Q: Which residue stands out at this site on the ribonuclease VapC47?

A: A helical arginine, whose long, positively charged side chain offers salt bridges, hydrogen bonds and a surface to lean against. Every structure and effect here is a computed prediction, judged at the interface rather than measured.

Q: The target sequence is MTVYLDTSVILRVLFRESNPTPDWGRWAAAYASRLWHTEGLRVVDRMRLNGAINDRQVAQLRREFDRVHRGLHIVSVSERVLARAGDALPTVVGTLDAIHLATALCLRDTTEIDAFLTHDTQLGTAAAAMGFVVHGL

The starting binder, a 72-residue minibinder, is SDEEEEQKRVEFLAKKLVKLVDEVKEAAGGKGSEDALLVKALNILEKEYPDITQKEAKKIAKLAKAELKRQQ

Folding the sequences together gives this model.
Amino acid sequence: MTVYLDTSVILRVLFRESNPTPDWGRWAAAYASRLWHTEGLRVVDRMRLNGAINDRQVAQLRREFDRVHRGLHIVSVSERVLARAGDALPTVVGTLDAIHLATALCLRDTTEIDAFLTHDTQLGTAAAAMGFVVHGL
Amino acid sequence: SDEEEEQKRVEFLAKKLVKLVDEVKEAAGGKGSEDALLVKALNILEKEYPDITQKEAKKIAKLAKAELKRQQ
């Protein structure tokens, strides 16, 4: 099974939140946007600035983020992906969600994507409207 | 014609993509599925040629996959 993971799925696992995907690490291939790493680090930095984690915890999370990043098939945020994210979509999504969806759409030209995984209902609705099998809602 | 020039460009880029797949595979120690190596190689190609359109990328990937299969 080959999947596309949005940032929410990855972060639920990395922050040890409740109800993570039960299939983490068990896919034949897992693709994600290069954007996920930036999005995740912005969350870590916000947590640091808000006092929720200390410098030691930041360092540990960054090491875990790097390990996960090396284990994923990363898709660049290319001009082609950005152009596709700007095209009309069937339902409402924000810019970052549109980039995730466009990445998965561009991937379907190169490889089969059996499922689009997200915990975000708005992104999941858009992905389903574009013909993806959606998990994690 | 514009169509001939587009096809020549697509064929040129597909050959570069096949070569990049070989290089990426060698750097990975011969490991990785063909599709995953192709995605990684396409990341590199698109960095060098950022003006590749969605229509071109589809044709480029199709031609590169066909050539890689023929080489097996």
């Amino acid at each position: 099974m080959t999947v596309y993971l949005d940032t929410s799925v990855i972060l639920r696992v990395l922050f040890r939140e409740s109800n993570p995907t039960p299939d983490w690490g068990r896919w034949a291939a897992a693709y994600a946007s290069r954007l996920w790493h930036t999005e995740g680090l912005r969350v870590v930095d916000r947590m640091r600035l808000n006092g929720a984690i200390n410098d030691r915890q930041v360092a540990q999370l960054r090491r875990e983020f790097d390990r996960v990043h090396r284990g994923l098939h990363i898709v660049s945020v290319s001009e082609r992906v950005l152009a596709r994210a700007g095209d009309a979509l069937p339902t409402v999504v924000g810019t970052l969600d549109a980039i995730h969806l466009a990445t998965a759409l561009c991937l379907r030209d190169t490889t089969e994507i059996d499922a689009f995984l997200t915990h975000d209902t708005q992104l999941g609705t858009a992905a389903a409207a574009m013909g993806f099998v959606v998990h994690g809602l | 014609s514009d169509e001939e020039e587009e096809q020549k460009r697509v064929e040129f880029l597909a050959k570069k993509l096949v070569k990049l797949v070989d290089e990426v595979k060698e750097a990975a120690g011969g490991k990785g599925s063909e599709d995953a190596l192709l995605v990684k190689a396409l990341n590199i190609l698109e960095k060098e040629y950022p003006d590749i359109t969605q229509k071109e990328a589809k044709k480029i990937a199709k031609l590169a996959k066909a050539e890689l299969k023929r080489q097996q």

How do they meet?

A: The binder's second helix runs past target Y31, H73, S76 and S78, reaching R80, the arginine, at one end and T110 and T111 at the other. Its third helix faces target R80, D109 and T110. Each round alters the template, the best design so far.

Q: The first substitution is T to E at position 53, where a binder loop grazes target R80. Is it predicted to be harmful or helpful?

A: Harmful. The model no longer places the binder reliably. Glutamate might seem suited to a nearby arginine, and the contacts leave the setback unexplained.

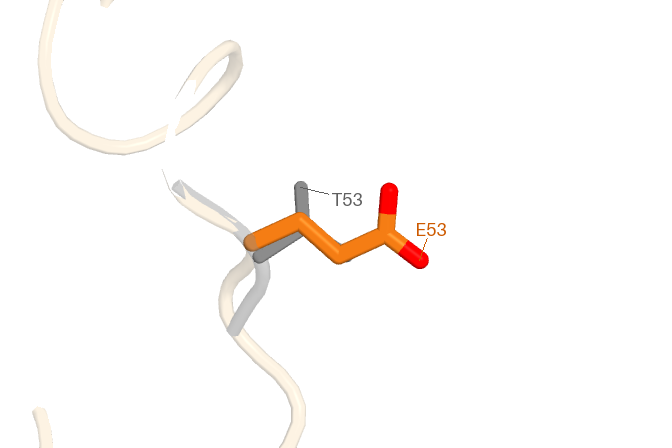
T to E at position 53, with no target residue near enough to draw; close-ups show old side chains gray, new ones orange and target residues blue. The close-ups each come from a single predicted structure, whose polar contacts are dashed; the text follows the consensus of the predictions, so the two can differ.

Q: Binder A61, in the third helix, just brushes target D109 and T110. Is A to L at position 61 likely to make the binder stickier?

A: Yes, likely much stickier, and this becomes the template. Leucine rests against both residues, while binder K65 gains contact with T110 and a hydrogen bond to the backbone of D109. The larger side chain probably fills spare room.

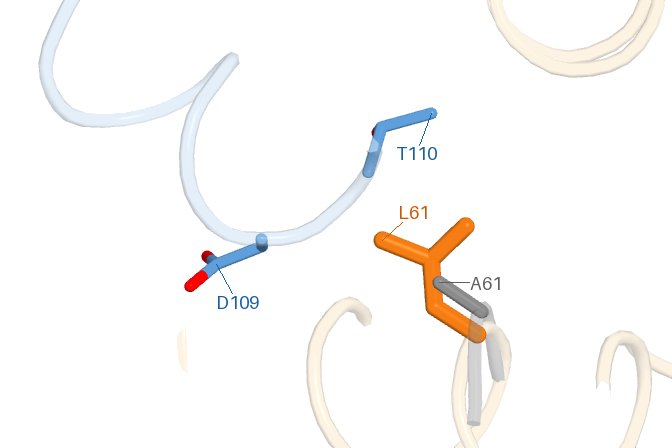
A to L at position 61, beside target D109 and T110.

Q: One turn earlier, binder A57 lies against target R80. Does A to V at position 57 bring stronger predicted binding?

A: No, predicted binding weakens sharply, and no dependable pose emerges. Branched valine may be hard to accommodate among these particular neighbors.

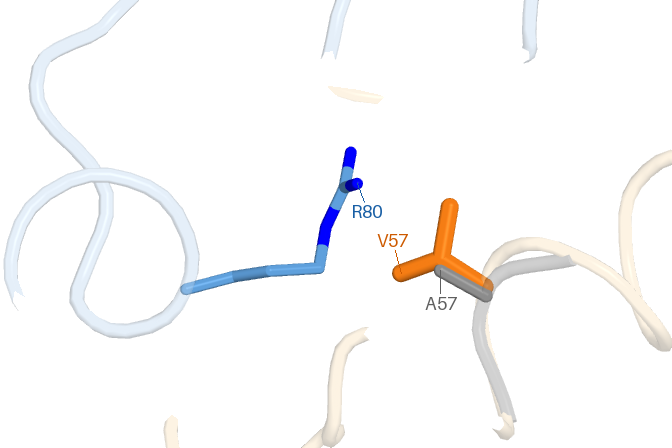
A to V at position 57, beside target R80.

Q: Binder A36, early in the second helix, touches target H73. Is the predicted effect of A to E at position 36 enhancing, neutral or detrimental?

A: Strongly detrimental. The binder's placement becomes uncertain. A long, charged side chain probably fits poorly in this close contact.

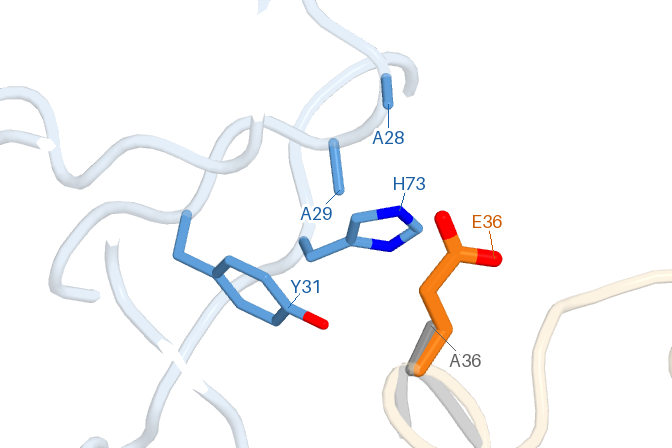
A to E at position 36, near target A29, Y31 and H73.

Q: Binder Q54, in the third helix, leans on target R80 and hydrogen-bonds to it and D109. Would Q to S at position 54 be expected to help or harm?

A: To harm, considerably. Serine makes no lasting target contact, binder L38 leaves T110, and K65 loses its bond to the D109 backbone. In this setting, serine seems too short to replace glutamine's bridge.

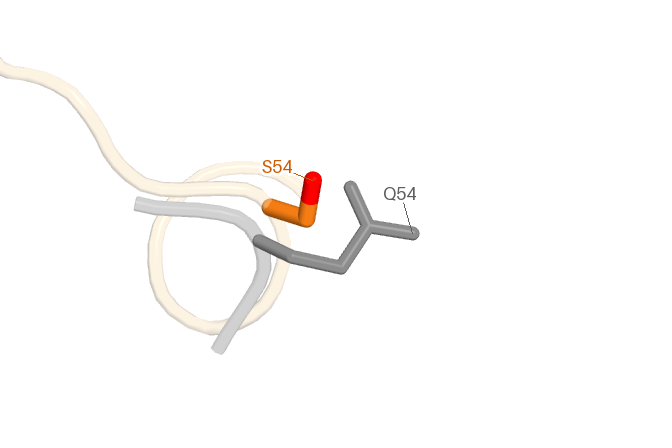
Close-up of Q to S at position 54.

Q: Binder E46, in the second helix, touches target S78 and forms a salt bridge with R80. Is E to F at position 46 likely to add stickiness?

A: No, the binder is likely far less sticky, with no trustworthy pose. Phenylalanine cannot supply the negative charge that pairs with R80, and its bulk may also interfere.

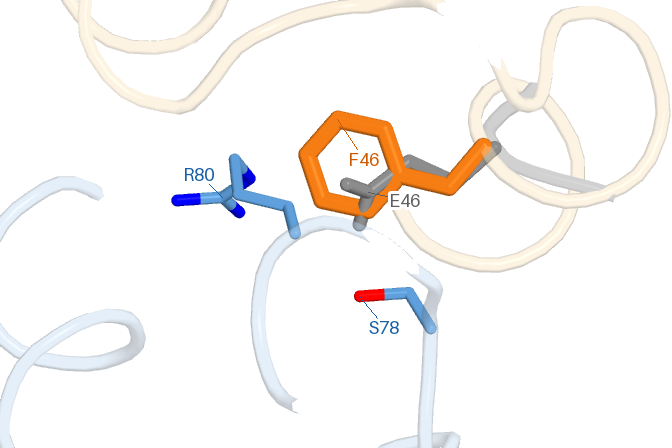
E to F at position 46, beside target S78 and R80.

Q: Binder D35, near that helix's start, touches and hydrogen-bonds to target T111. Does D to I at position 35 strengthen modelled binding?

A: No, modelled binding weakens greatly, and the docking is uncertain. Isoleucine's side chain cannot hydrogen-bond, which plausibly removes an anchor.

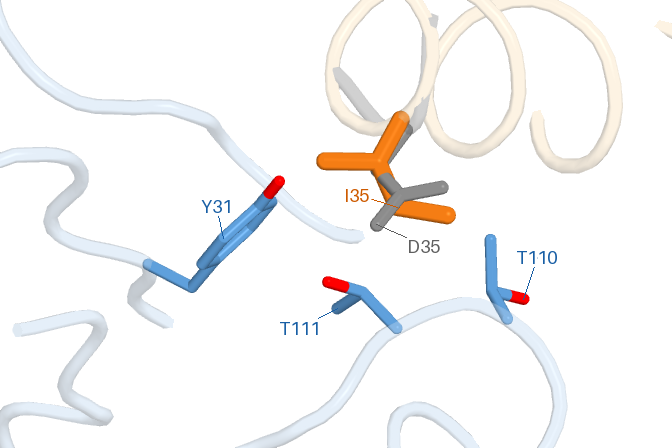
D to I at position 35, near target Y31, T110 and T111.

Q: The template's E46 still touches target S78 and pairs with R80. How would you classify E to M at position 46 for predicted affinity?

A: Strongly detrimental, again without a credible pose. Methionine is flexible and closer to glutamate in shape, so the shared problem with phenylalanine is probably the missing charge.

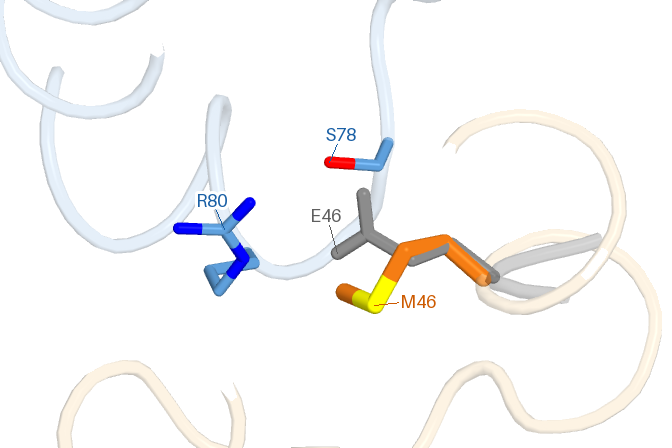
E to M at position 46, beside target S78 and R80.

Q: Binder A36 still sits against target H73. Is A to P at position 36 helpful or harmful in the prediction?

A: Helpful, and it joins L61 in the template. Proline keeps the H73 contact, so no new partner explains the gain. Compact and uncharged, unlike glutamate, it may fit snugly while steadying the helix's first turn.

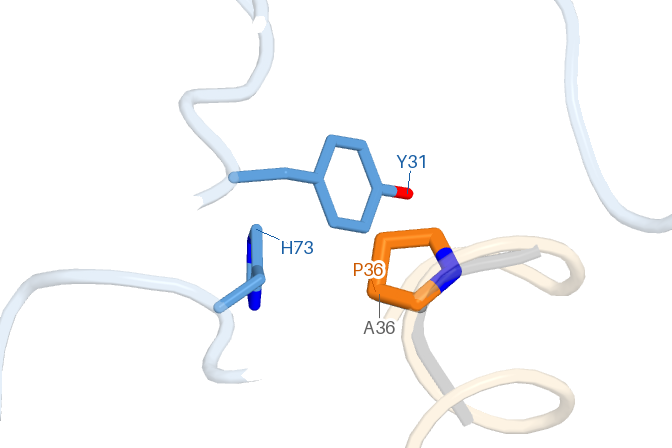
A to P at position 36, beside target Y31 and H73.

Q: Next come E to A at position 26, Q to S at position 54 and A to V at position 57. Binder E26, in the first helix, has no regular target contact; Q54 bridges target R80 and D109, and A57 touches R80. Is the binder likely stickier?

A: No, likely about unchanged, so the template stays. A26 stays clear of the target, S54 skims R80, and V57 rests on it. Binder K65 loses its D109 backbone bond and its packing against T110. Two substitutions that were costly separately are tolerated here, perhaps because serine makes room for valine, though P36 and A26 are also present.

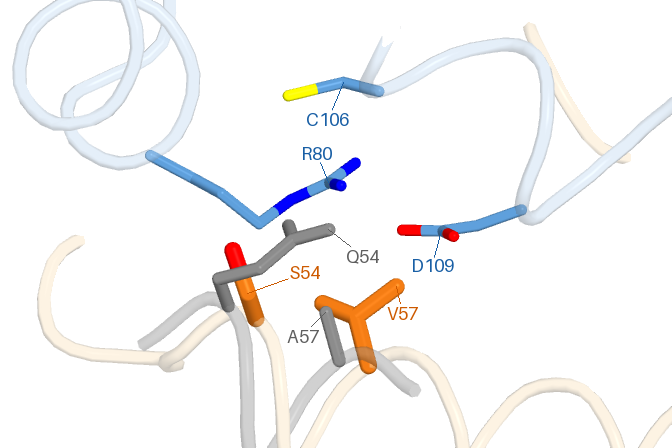
Q to S at position 54 and A to V at position 57, near target R80, C106 and D109.

Q: The template's L61 nestles against target D109 and T110. Does L to A at position 61 yield stronger computed binding?

A: No, computed binding weakens. Alanine only grazes those residues, and hydrogen bonds vanish from binder N43 to S76, Q54 to D109, and K65 to the D109 backbone. Leucine appears to help seat this version of the binder.

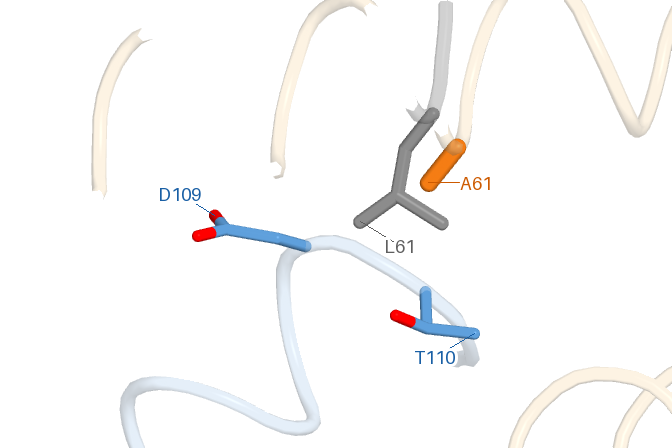
L to A at position 61, beside target D109 and T110.

Q: Consider D to L at position 22, E to L at position 34 and Q to S at position 54. Binder D22 and E34, in the first and second helices, lack steady target contacts, while Q54 bonds to target R80 and D109. Enhancing, neutral or detrimental for predicted affinity?

A: About neutral, and none is kept. Neither leucine engages the target. S54 touches R80 without glutamine's hydrogen bonds, and binder K65 loses its D109 backbone bond. Serine is thus tolerated even without V57, for reasons the contacts do not reveal.

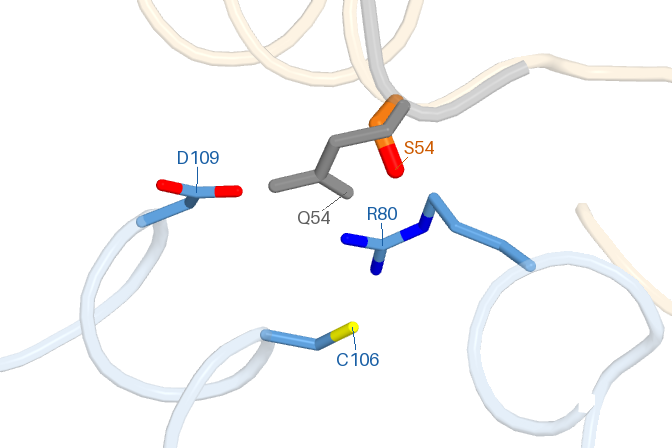
Q to S at position 54, near target R80, C106 and D109.

Q: With binder L61 still against target D109 and T110, is L to Y at position 61 predicted to harm or help?

A: To harm, severely. The model finds no convincing arrangement. Tyrosine's rigid ring probably exceeds the space that accepts leucine.

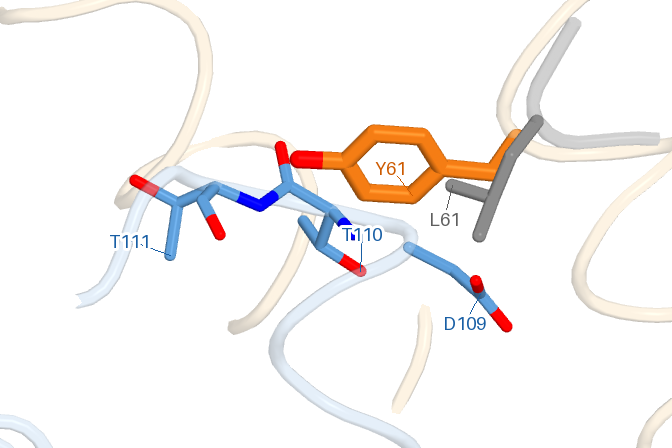
L to Y at position 61, near target D109, T110 and T111.

Q: Now take Q to S at position 54, A to V at position 57 and L to A at position 61. Binder Q54 bridges target R80 and D109, A57 touches R80, and L61 meets D109 and T110. Is the combination likely to be stickier?

A: Yes, likely stickier, and all three enter the template. S54 hydrogen-bonds to D109, V57 lies against R80, and A61 against T110. Binder L38 and V39 lose contact with T110, and K65 loses its D109 backbone bond. Each substitution hurt alone, so the credit belongs to the set. Smaller neighbors on either side of valine may let the third helix settle differently.

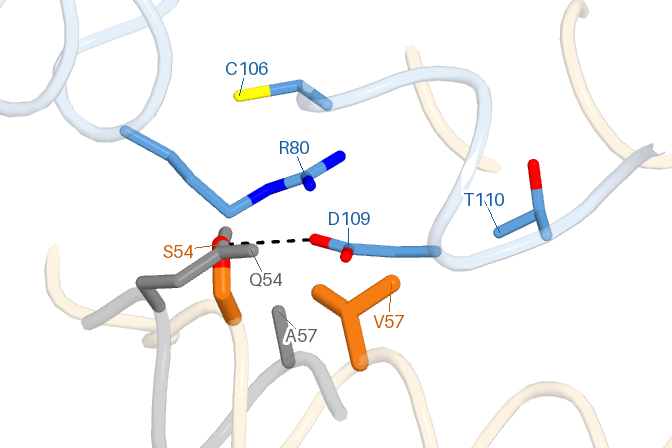
Q to S at position 54 and A to V at position 57, near target R80, C106, D109 and T110.

Q: Binder S54 now hydrogen-bonds to target D109. Does S to N at position 54 produce stronger predicted binding?

A: No, predicted binding weakens. Asparagine touches and hydrogen-bonds to R80 instead, while binder L42 reaches T110 and K58 forms a salt bridge with D109. Despite these additions, serine's small size and direct bond to D109 seem better suited to this template.

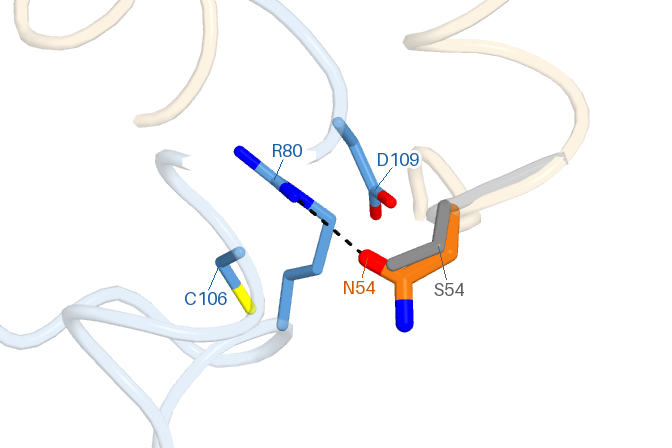
S to N at position 54, near target R80, C106 and D109.

Q: Binder A61 rests on target T110. How does A to Y at position 61 classify for modelled affinity?

A: Strongly detrimental. Tyrosine still touches T110, and binder K58 gains a salt bridge with D109, but hydrogen bonds disappear from E46 to S78, S54 to D109, and K65 to the T110 backbone. The ring probably wedges the helix out of place.

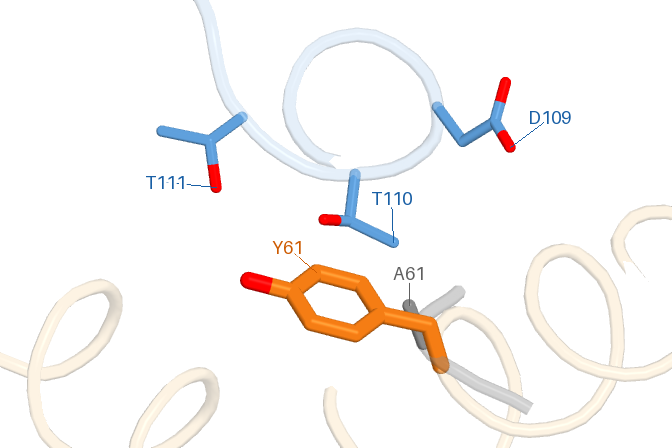
A to Y at position 61, near target D109, T110 and T111.

Q: Which design comes out best overall?

A: The one carrying P36, S54 and V57, with position 61 back at alanine. It is predicted to bind far better than the start, with a confidently modelled interface.

Its sequence is SDEEEEQKRVEFLAKKLVKLVDEVKEAAGGKGSEDPLLVKALNILEKEYPDITSKEVKKIAKLAKAELKRQQ

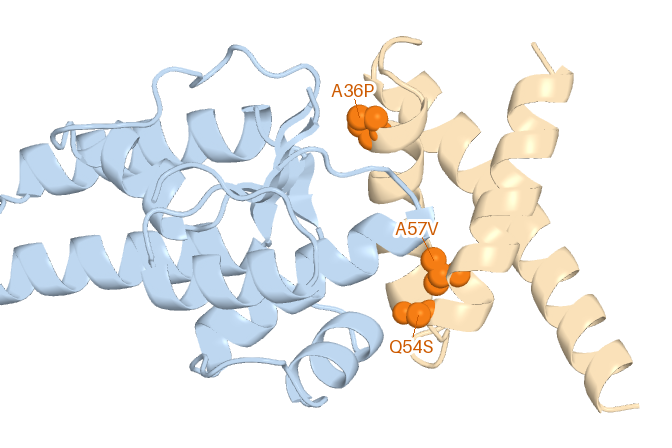
The final complex, with the target pale blue, the binder pale orange and side chains that differ from the start as orange spheres.

Q: What does this target want from a binder?

A: Along the second helix, the predictions favor polar anchors: aspartate at 35 for target T111 and glutamate at 46 for S78 and R80. Between them, they favor compact proline at 36 against H73. Binder V39 against Y31 and L107, and N43 bonding to S76 and the I74 backbone, also carry the interface, though neither is varied.

Along the third helix, they favor side chains sized as a group. Leucine at 61 suits Q54 and A57, but the best set is serine at 54 for target D109, valine at 57 for R80 and alanine at 61 for T110. Binder K58 and K65 add contacts with D109 and the T110 backbone.

They disfavor hydrophobic replacements at 35 or 46, glutamate at 36 or 53, tyrosine at 61, and asparagine in place of S54. They also caution against judging 54, 57 and 61 one at a time.